# Shaping a nanobody against a YqcC-like domain

This site on a YqcC-like domain-containing protein from Kangiellaceae posed a problem of mixed chemistry. Its helices presented aromatic and aliphatic side chains close to charged ones, while its loops exposed prolines and polar backbone. A binder had to cover the greasy surface without stranding polar groups away from water.

The target sequence: MSSIDWLTKYIEIFDRIEEHMLELELWSESHPGHHKLQSSMPFCVDTLQLEEWLQFVFLPKMREYVEEERLPPGPAQITPIAEETYKDQPELKSLIELLRKFDEISHLSHLH

The starting nanobody (VHH): EVQLVESGGGLVQAGGSLRLSCVASGITLSDNLMAWYRQPPGNERDWVATIIGDLTVYADSVKGRFTVSRDNAKNTLYLQMNSLEPEDTATYYCWDLLSNIWGQGTLVTVSS

The two are predicted to dock like this:
Amino acid sequence: MSSIDWLTKYIEIFDRIEEHMLELELWSESHPGHHKLQSSMPFCVDTLQLEEWLQFVFLPKMREYVEEERLPPGPAQITPIAEETYKDQPELKSLIELLRKFDEISHLSHLH
Amino acid sequence: EVQLVESGGGLVQAGGSLRLSCVASGITLSDNLMAWYRQPPGNERDWVATIIGDLTVYADSVKGRFTVSRDNAKNTLYLQMNSLEPEDTATYYCWDLLSNIWGQGTLVTVSS
């Protein structure tokens, strides 16, 4: 599979992650974490929630890789973090499965 | 320029302990997803543990024996390995998701 075929698969996964986060009401339309993201020691360090990290850190950076025609990072294992974070929320299973697909693609695209 | 440098590997007898260090430069570790991987001789690179913020997760094979921690003041990631088994023999790598940067690795050999 060519680099462009992998990038197309990544774009689809990122789009589905965003869509599912919107449907699950995990996507913020404003910056609810601006007091978490404003750097004022010691208050803001290490306080991002996983969904905030996905929306404001992970997805923007992953899309940047694809826009630059670079393969996103891998092999990744983000799924265990999501499983632990959302273990008591069965409605988030579909989001966890999309992160599992990201991990799977990140492994397959970096086999060589 | 982002660099990750692992250290602390060596020869240890089964049941022993080692602490690995990963010193980062060119990035600030506090908001990054960081991970430890290992590559046993002649095998693929396997996921060991992940840290993001205060959240840590571990592969089943190391859970209860290995602990990841981070010292933000030293920009350093740690892997404390206890109760080492010969199957833990591998080159250990730290990895930063957002930059897709790997360290050079540090060899751990566990003798029976």

All structures and binding outcomes here were computed, and none was measured. Residues are numbered sequentially along each chain, not by an antibody scheme. Each candidate was built on the current lead, the best design so far, and its substitutions were discarded unless noted.

## CDR3 and CDR2 across the site

The first candidate, S99A/N100I, changed CDR3, where Ser99 hydrogen-bonded through its backbone to target Tyr65, and Asn100 touched target Pro73 and bonded to the Gly74 backbone. The predicted outcome, against the starting design, was a large loss. Ile100 reached target Met62, but both bonds disappeared and the binder shifted. Its Leu97 left target Phe58 and Pro73, which probably outweighed the added contact.

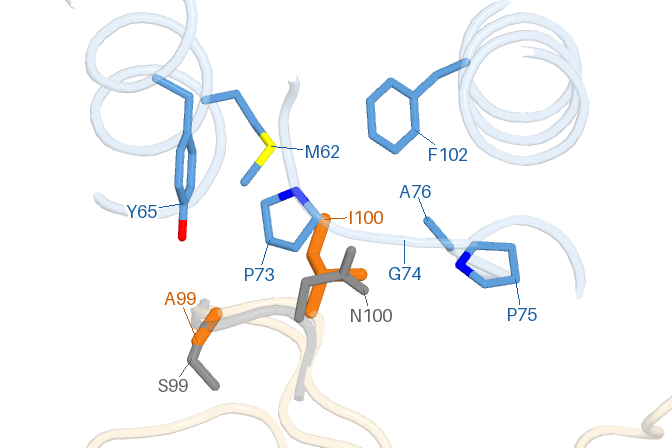
S99A/N100I near target Tyr65, Pro73 and Gly74, with the old binder overlaid on the new pose, old side chains gray, new ones orange and target residues blue. Throughout, dashed lines are the polar contacts of just the one model drawn; the description keeps to bonds found in a majority of the models.

L55R/V57F/L97F/L98I replaced binder Leu55 and Val57, both against target Ile81, along with Leu97, on target Trp53, Phe58 and Pro73, and Leu98, on target Val57 and Lys61. The modelled interaction lost much of its strength. No reliable placement emerged, so no single substitution could be blamed.

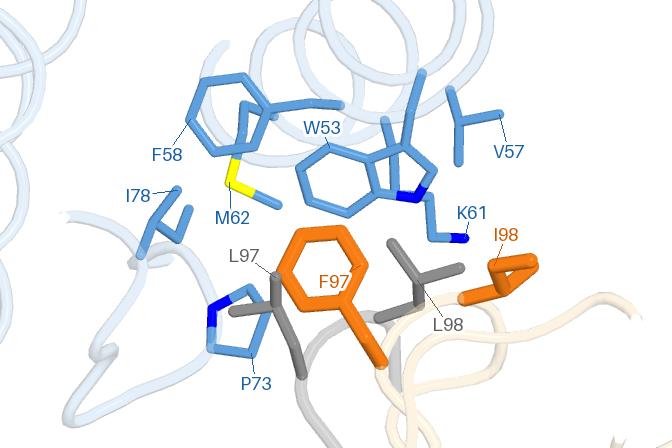
L97F/L98I with target Trp53, Phe58 and Lys61.

L33M/L55R/V57L/S99F altered the same CDR2 pair, plus the binder's contacts with target Trp53 (position 33) and Tyr65 (position 99). It appeared highly detrimental to predicted binding. Met33 added target Gln77 and Ile78, and Arg55 bonded to target Thr85, but the links from position 57 to target Glu84 and from 99 to Tyr65 faded. The new contacts apparently did not compensate.

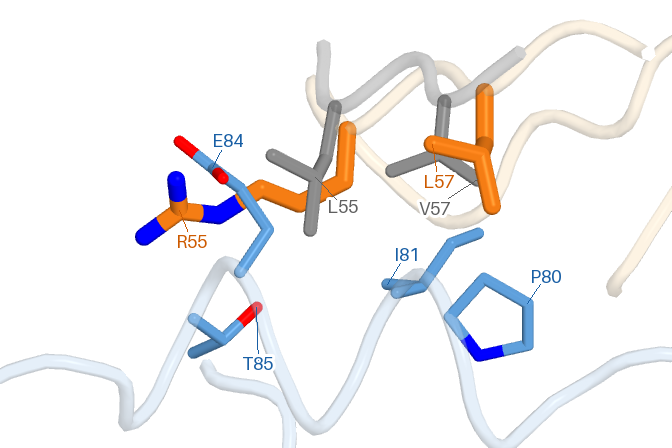
L55R/V57L with target Pro80, Ile81 and Thr85.

L55F/S99K exchanged the leucine on target Ile81 and the serine bonded to target Tyr65. The computed verdict was strongly detrimental. Both new residues only grazed the target, suggesting that their extra size supplied no useful packing.

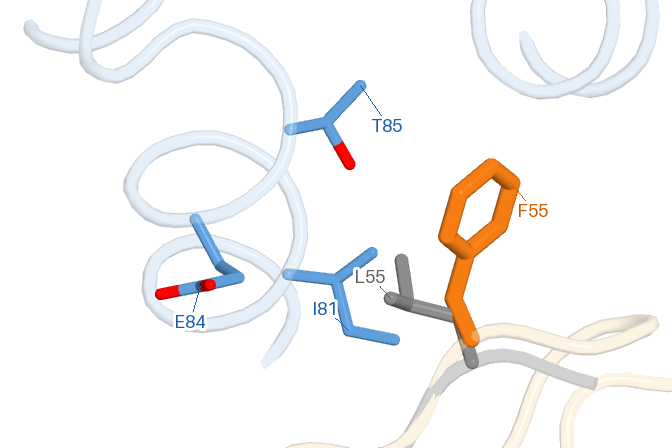
L55F beside target Ile81, Glu84 and Thr85.

## CDR1 and the surroundings of target Trp53

In S30T/D31N/I52L/S99R, the outgoing Ser30 and Asp31 had scarcely met the target, Ile52 lay against target Trp53 and Ile81, and Ser99 bonded to target Tyr65. When binding was modelled, the result was a gain, and this candidate became the current lead.

Thr30 hydrogen-bonded to the backbone of target Ser39. Asn31 bonded to that of target Leu37, touched Leu48 and used its own backbone to bond to Trp53. Leu52 and Arg99 kept their predecessors' contacts. An amide can donate a hydrogen bond to a backbone carbonyl, as a carboxylate cannot, so anchoring CDR1 was a plausible cause, though no substitution was isolated.

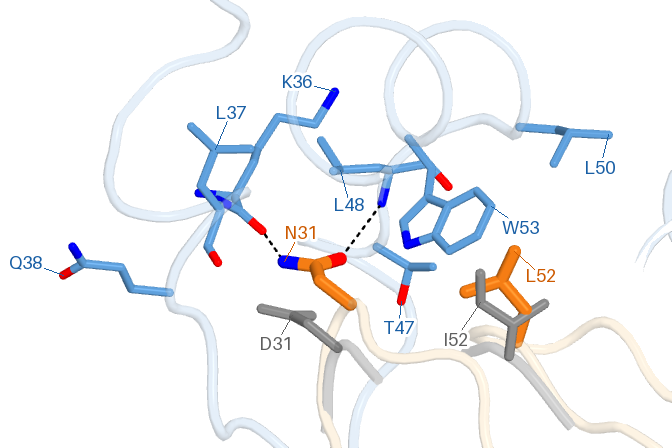
D31N/I52L with target Leu37, Leu48 and Trp53.

L97F/N100I changed two binder residues on target Pro73, of which Leu97 also touched Trp53 and Phe58. The predicted outcome, compared with the new lead, was a large loss. Phe97 reached target Met62, Ala76 and Ile78 but left Pro73, where Ile100 stayed. Hydrogen bonds from binder Asn31 to target Trp53 and from binder Tyr37 to target Pro75 vanished, so the pair may have disturbed the wider fit.

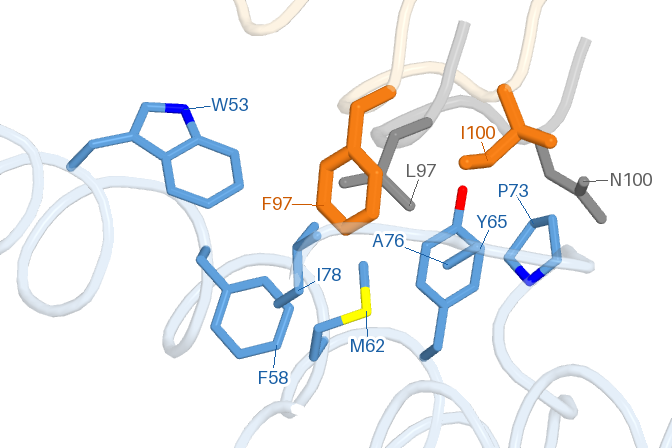
L97F/N100I among target Phe58, Met62 and Pro73.

N31D/T56A/R99S/N100K replaced the asparagine bonded to target Leu37, a threonine without steady contact, and the residues at target Tyr65 and Pro73. The modelled interaction weakened greatly. Lys100 still touched Pro73, but Asp31 and Ser99 made no hydrogen bonds to the target, and the binder moved. Returning a charge to position 31 may have released CDR1.

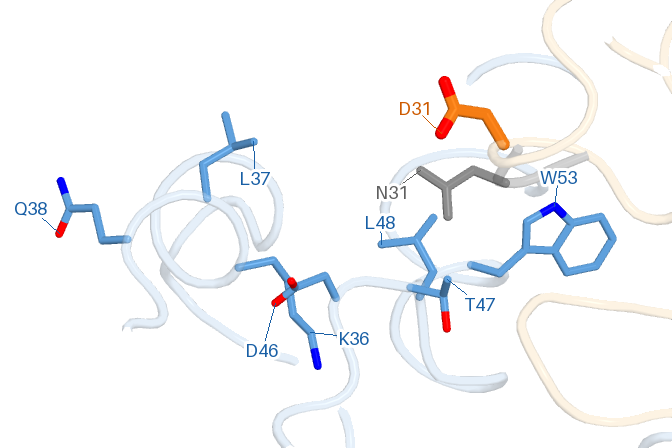
N31D near target Leu37, Asp46 and Trp53.

T30S/L52I/L55P/R99S restored three starting residues, at contacts with target Ser39, Trp53 and Tyr65, and put proline in place of Leu55 on target Ile81. It appeared very harmful to predicted binding. Ile52 kept its partners, while the other three positions largely disengaged. Retaining binder Asn31 was evidently not enough.

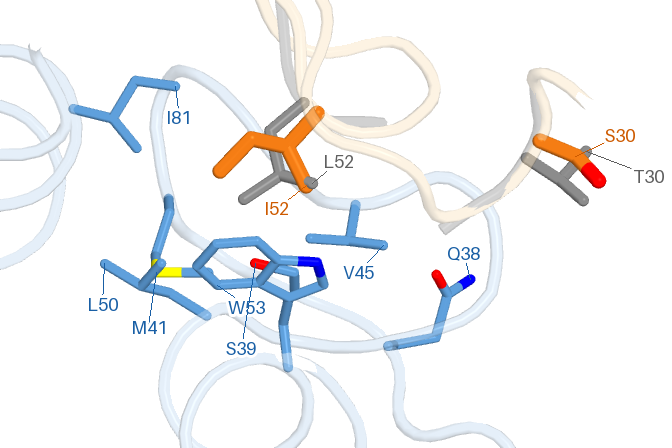
T30S/L52I with target Ser39, Trp53 and Ile81.

L33R/V57Y/W95N/L97F replaced four hydrophobic binder residues: Leu33 and Leu97 around target Trp53, Val57 on target Pro80 and Ile81, and Trp95 on the target's Pro73 loop. The computed verdict was strongly detrimental. The binder could not be placed with confidence, perhaps because charged and small polar groups had taken over nonpolar packing positions.

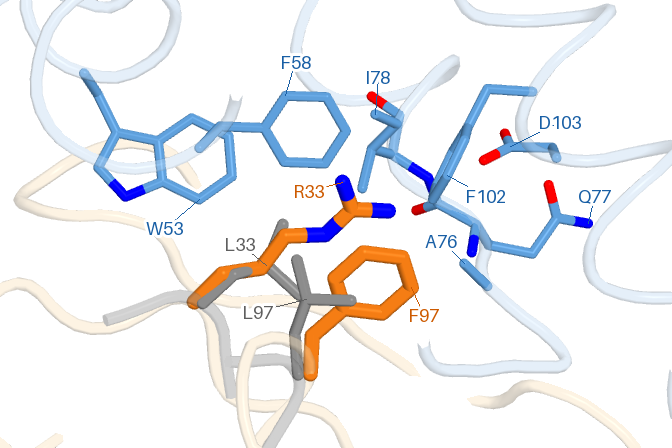
L33R/L97F, overlaid on the earlier design's pose, near target Trp53, Phe58 and Ile78.

N31F/L33Q/L52V/L98W changed three binder residues touching target Trp53, plus Leu98 on target Val57 and Lys61. Predicted binding fell far below that of the current lead. Again there was no dependable pose to interpret, although crowding by two large rings was one possibility.

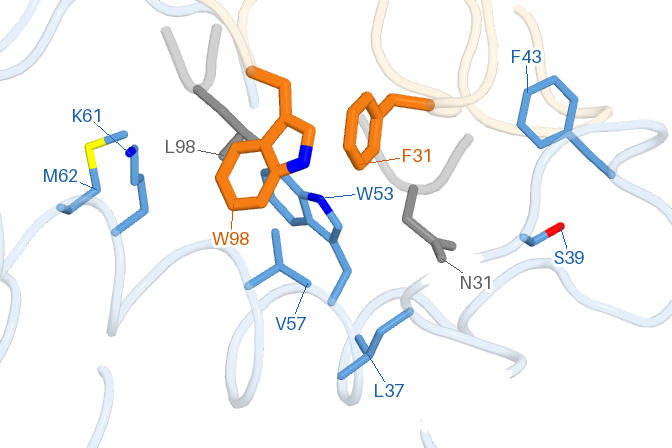
N31F/L98W with target Leu37, Trp53 and Lys61.

## CDR2 and the surroundings of target Ile81

T50W/G53A/D54T/L55K involved binder Thr50 and Leu55, both on target Ile81, and Gly53 and Asp54, which made little or no contact. The predicted outcome was a large loss. Trp50 bonded to the backbone of target Gln77, Ala53 met target Thr47, and Lys55 moved to target Thr85. However, positions 52 and 55 both left Ile81, suggesting that tryptophan had gained its place at its neighbours' expense.

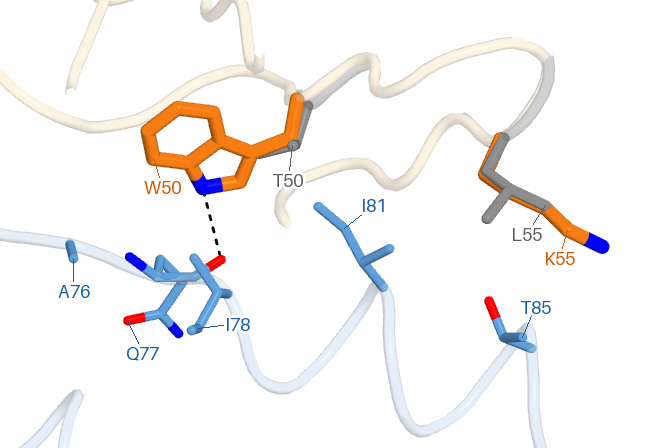
T50W/L55K with target Gln77, Ile81 and Thr85.

T30G/N31V/L52I/D54Y replaced the side chains bonded to target Ser39 and Leu37, the leucine on target Trp53 and Ile81, and the aspartate near target Thr47. The modelled interaction became far weaker. Val31 found target Val45 and Val57, and Tyr54 met target Asp46, but the binder shifted and shed packing elsewhere. Neither glycine nor valine has a side chain that can hydrogen-bond, which probably loosened CDR1.

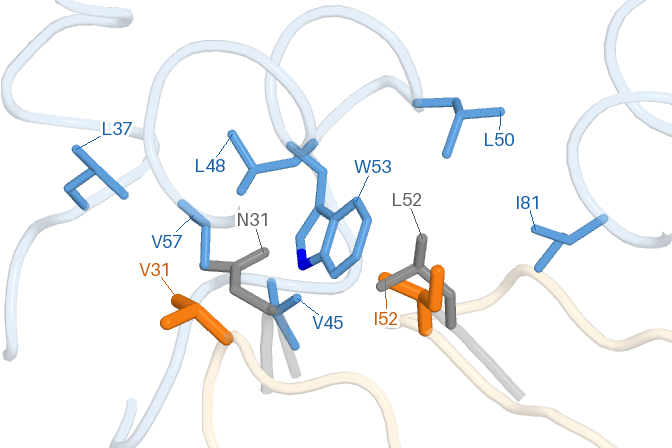
N31V/L52I with target Leu37, Val45 and Trp53.

L52I/V57D changed two binder residues that shared target Ile81 and also touched Trp53 and Pro80, respectively. It appeared severely detrimental to predicted binding. Both positions kept their partners, so the contacts explained little. Aspartate may have paid for shedding water against a nonpolar surface close to the negatively charged target Glu84.

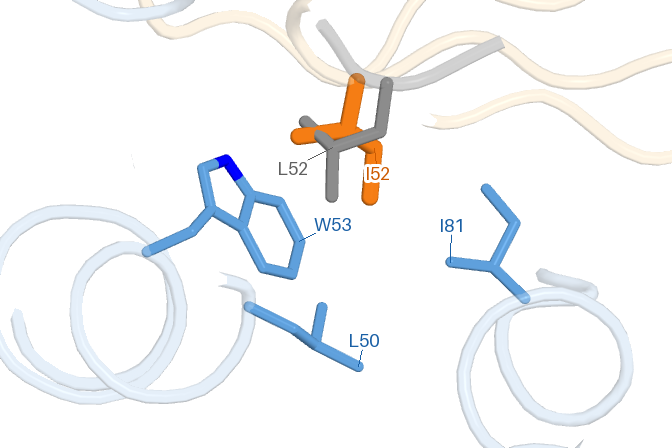
L52I with target Leu50, Trp53 and Ile81.

## CDR2 and the pocket at target Phe58

L55R/L97F replaced one leucine on target Ile81 and another on target Trp53, Phe58 and Pro73. The computed verdict was beneficial, and both substitutions were carried into the current lead.

Phe97 kept the leucine's partners and added target Met62, Ala76, Ile78 and Phe102, apparently filling a hydrophobic pocket more completely. Arg55 lay along target Leu50 and Ile81 and bonded to the Leu48 backbone, a role suited to its nonpolar stem and polar tip. Both substitutions had appeared in losing candidates, once together, so their value seemed to depend on the surrounding sequence. Neither could take sole credit.

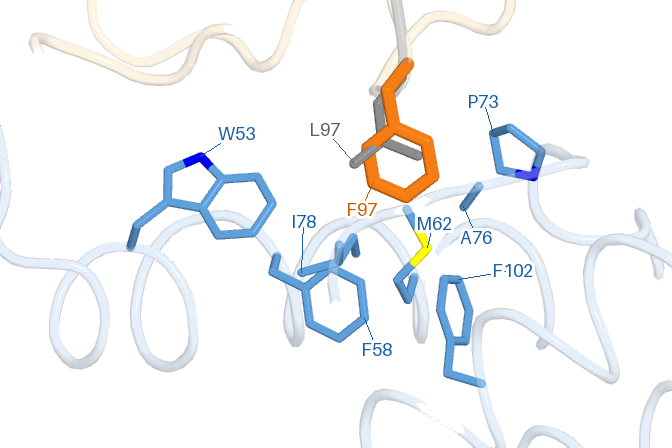
L97F among target Trp53, Phe58, Met62, Ile78 and Phe102.

L52I/V57I made conservative changes to the leucine on target Trp53 and Ile81 and the valine on target Pro80 and Ile81. When binding was modelled, the result was a loss relative to the new lead. Both isoleucines kept those contacts, but binder Phe97 parted from target Trp53. Small changes of shape may have been felt across the interface.

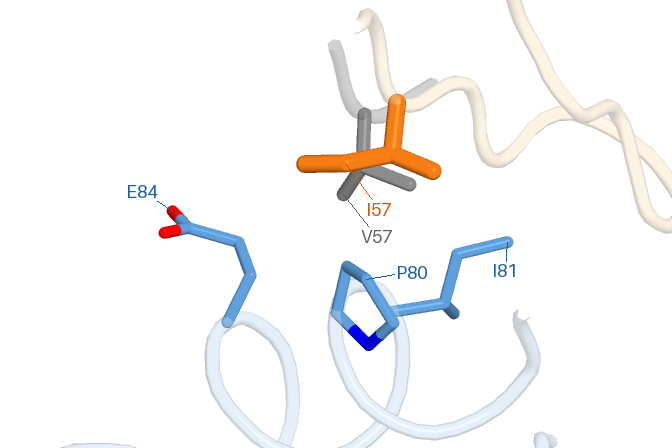
V57I beside target Pro80, Ile81 and Glu84.

L33N/R55V/F97Y/N100T altered the binder's contacts with target Trp53, the Leu48 backbone, the pocket and Pro73, respectively. The predicted outcome was a large loss. No trustworthy arrangement was found, possibly because positions 33 and 97 now brought polar groups to hydrophobic surfaces.

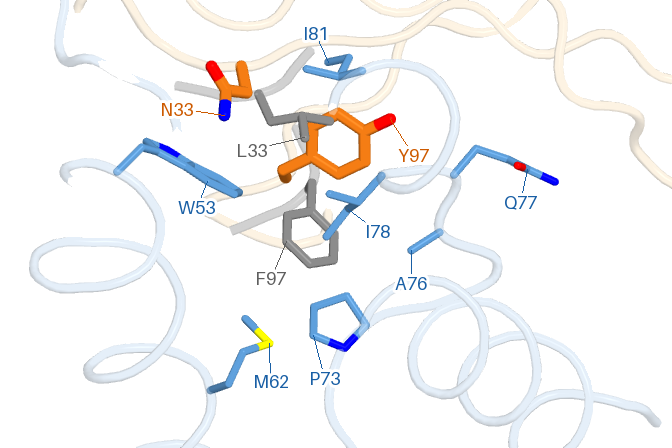
L33N/F97Y, overlaid on the earlier design's pose, near target Trp53, Met62 and Ile78.

R55W/V57L replaced the arginine bonded to target Leu48 and the valine on target Pro80 and Ile81. The modelled interaction lost strength against the current lead. Leu57 kept its partners, but Trp55 lay on target Ile81, Glu84 and Thr85, giving up the Leu48 bond. Binder Tyr37, Trp47 and Thr50 also lost contacts, suggesting that the added bulk loosened the fit.

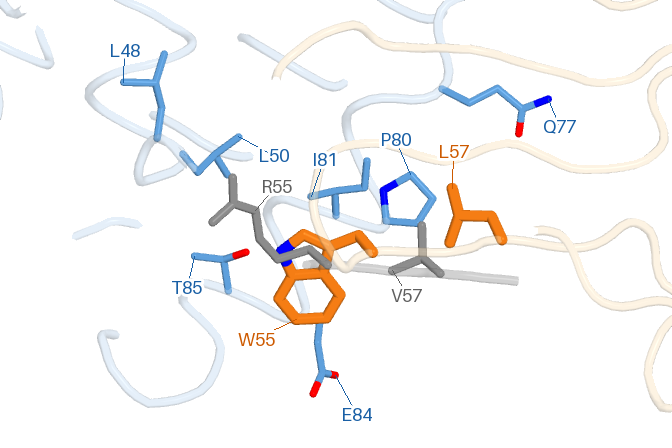
R55W/V57L with target Leu48, Pro80, Ile81 and Glu84.

T50E/F97Y introduced a charge where Thr50 touched target Ile81 and a hydroxyl where Phe97 occupied the target's pocket. It appeared highly detrimental to predicted binding. The placement was too uncertain to interpret, but either group could have been costly to bury among nonpolar side chains.

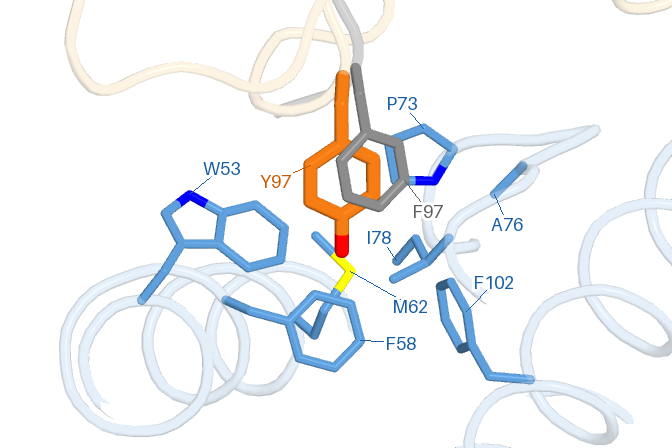
F97Y, overlaid on the earlier design's pose, among target Phe58, Met62 and Phe102.

## The interface as a whole

The best design carried S30T/D31N/I52L/L55R/L97F/S99R. It was predicted to bind better than the start, with a confidently modelled interface.

Its sequence: EVQLVESGGGLVQAGGSLRLSCVASGITLTNNLMAWYRQPPGNERDWVATILGDRTVYADSVKGRFTVSRDNAKNTLYLQMNSLEPEDTATYYCWDFLRNIWGQGTLVTVSS

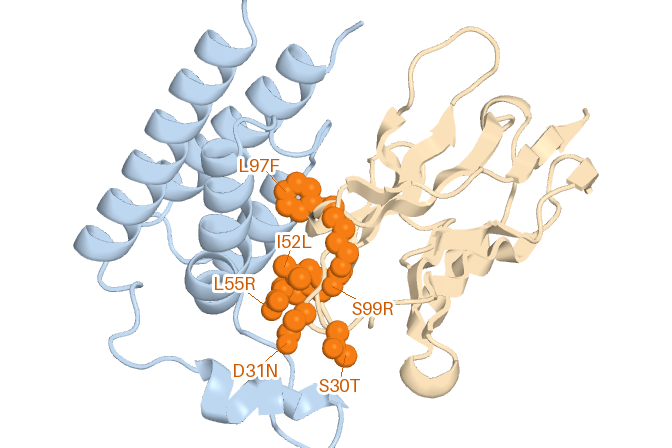
The final complex, with the target pale blue, the binder pale orange and side chains that differ from the start as orange spheres.

The predictions favored a hydrophobic centre, with binder Phe97 in the pocket at target Phe58, Leu33 and Leu52 on target Trp53, and Trp95 along the target's Pro73 loop. Compact, uncharged Thr50 and Val57 covered target Ile81, and framework Trp47 lay against target Gln77 and Pro80.

Around that centre, they favored polar side chains that could reach the target's backbone. In the final model, binder Asn31 and Arg55 both bonded to target Leu48, and binder Tyr37 to target Pro75. The backbone of binder Leu98 held target Tyr65, while Asn100 stayed on target Pro73.

The predictions disfavored candidates that put acids at binder positions 31, 50 or 57, added polarity at 33 or 97, placed aromatic rings at 55, or replaced Asn100. Because substitutions always came in groups, these preferences were inferences about combinations, and new contacts tended to help only when the existing fit was largely preserved.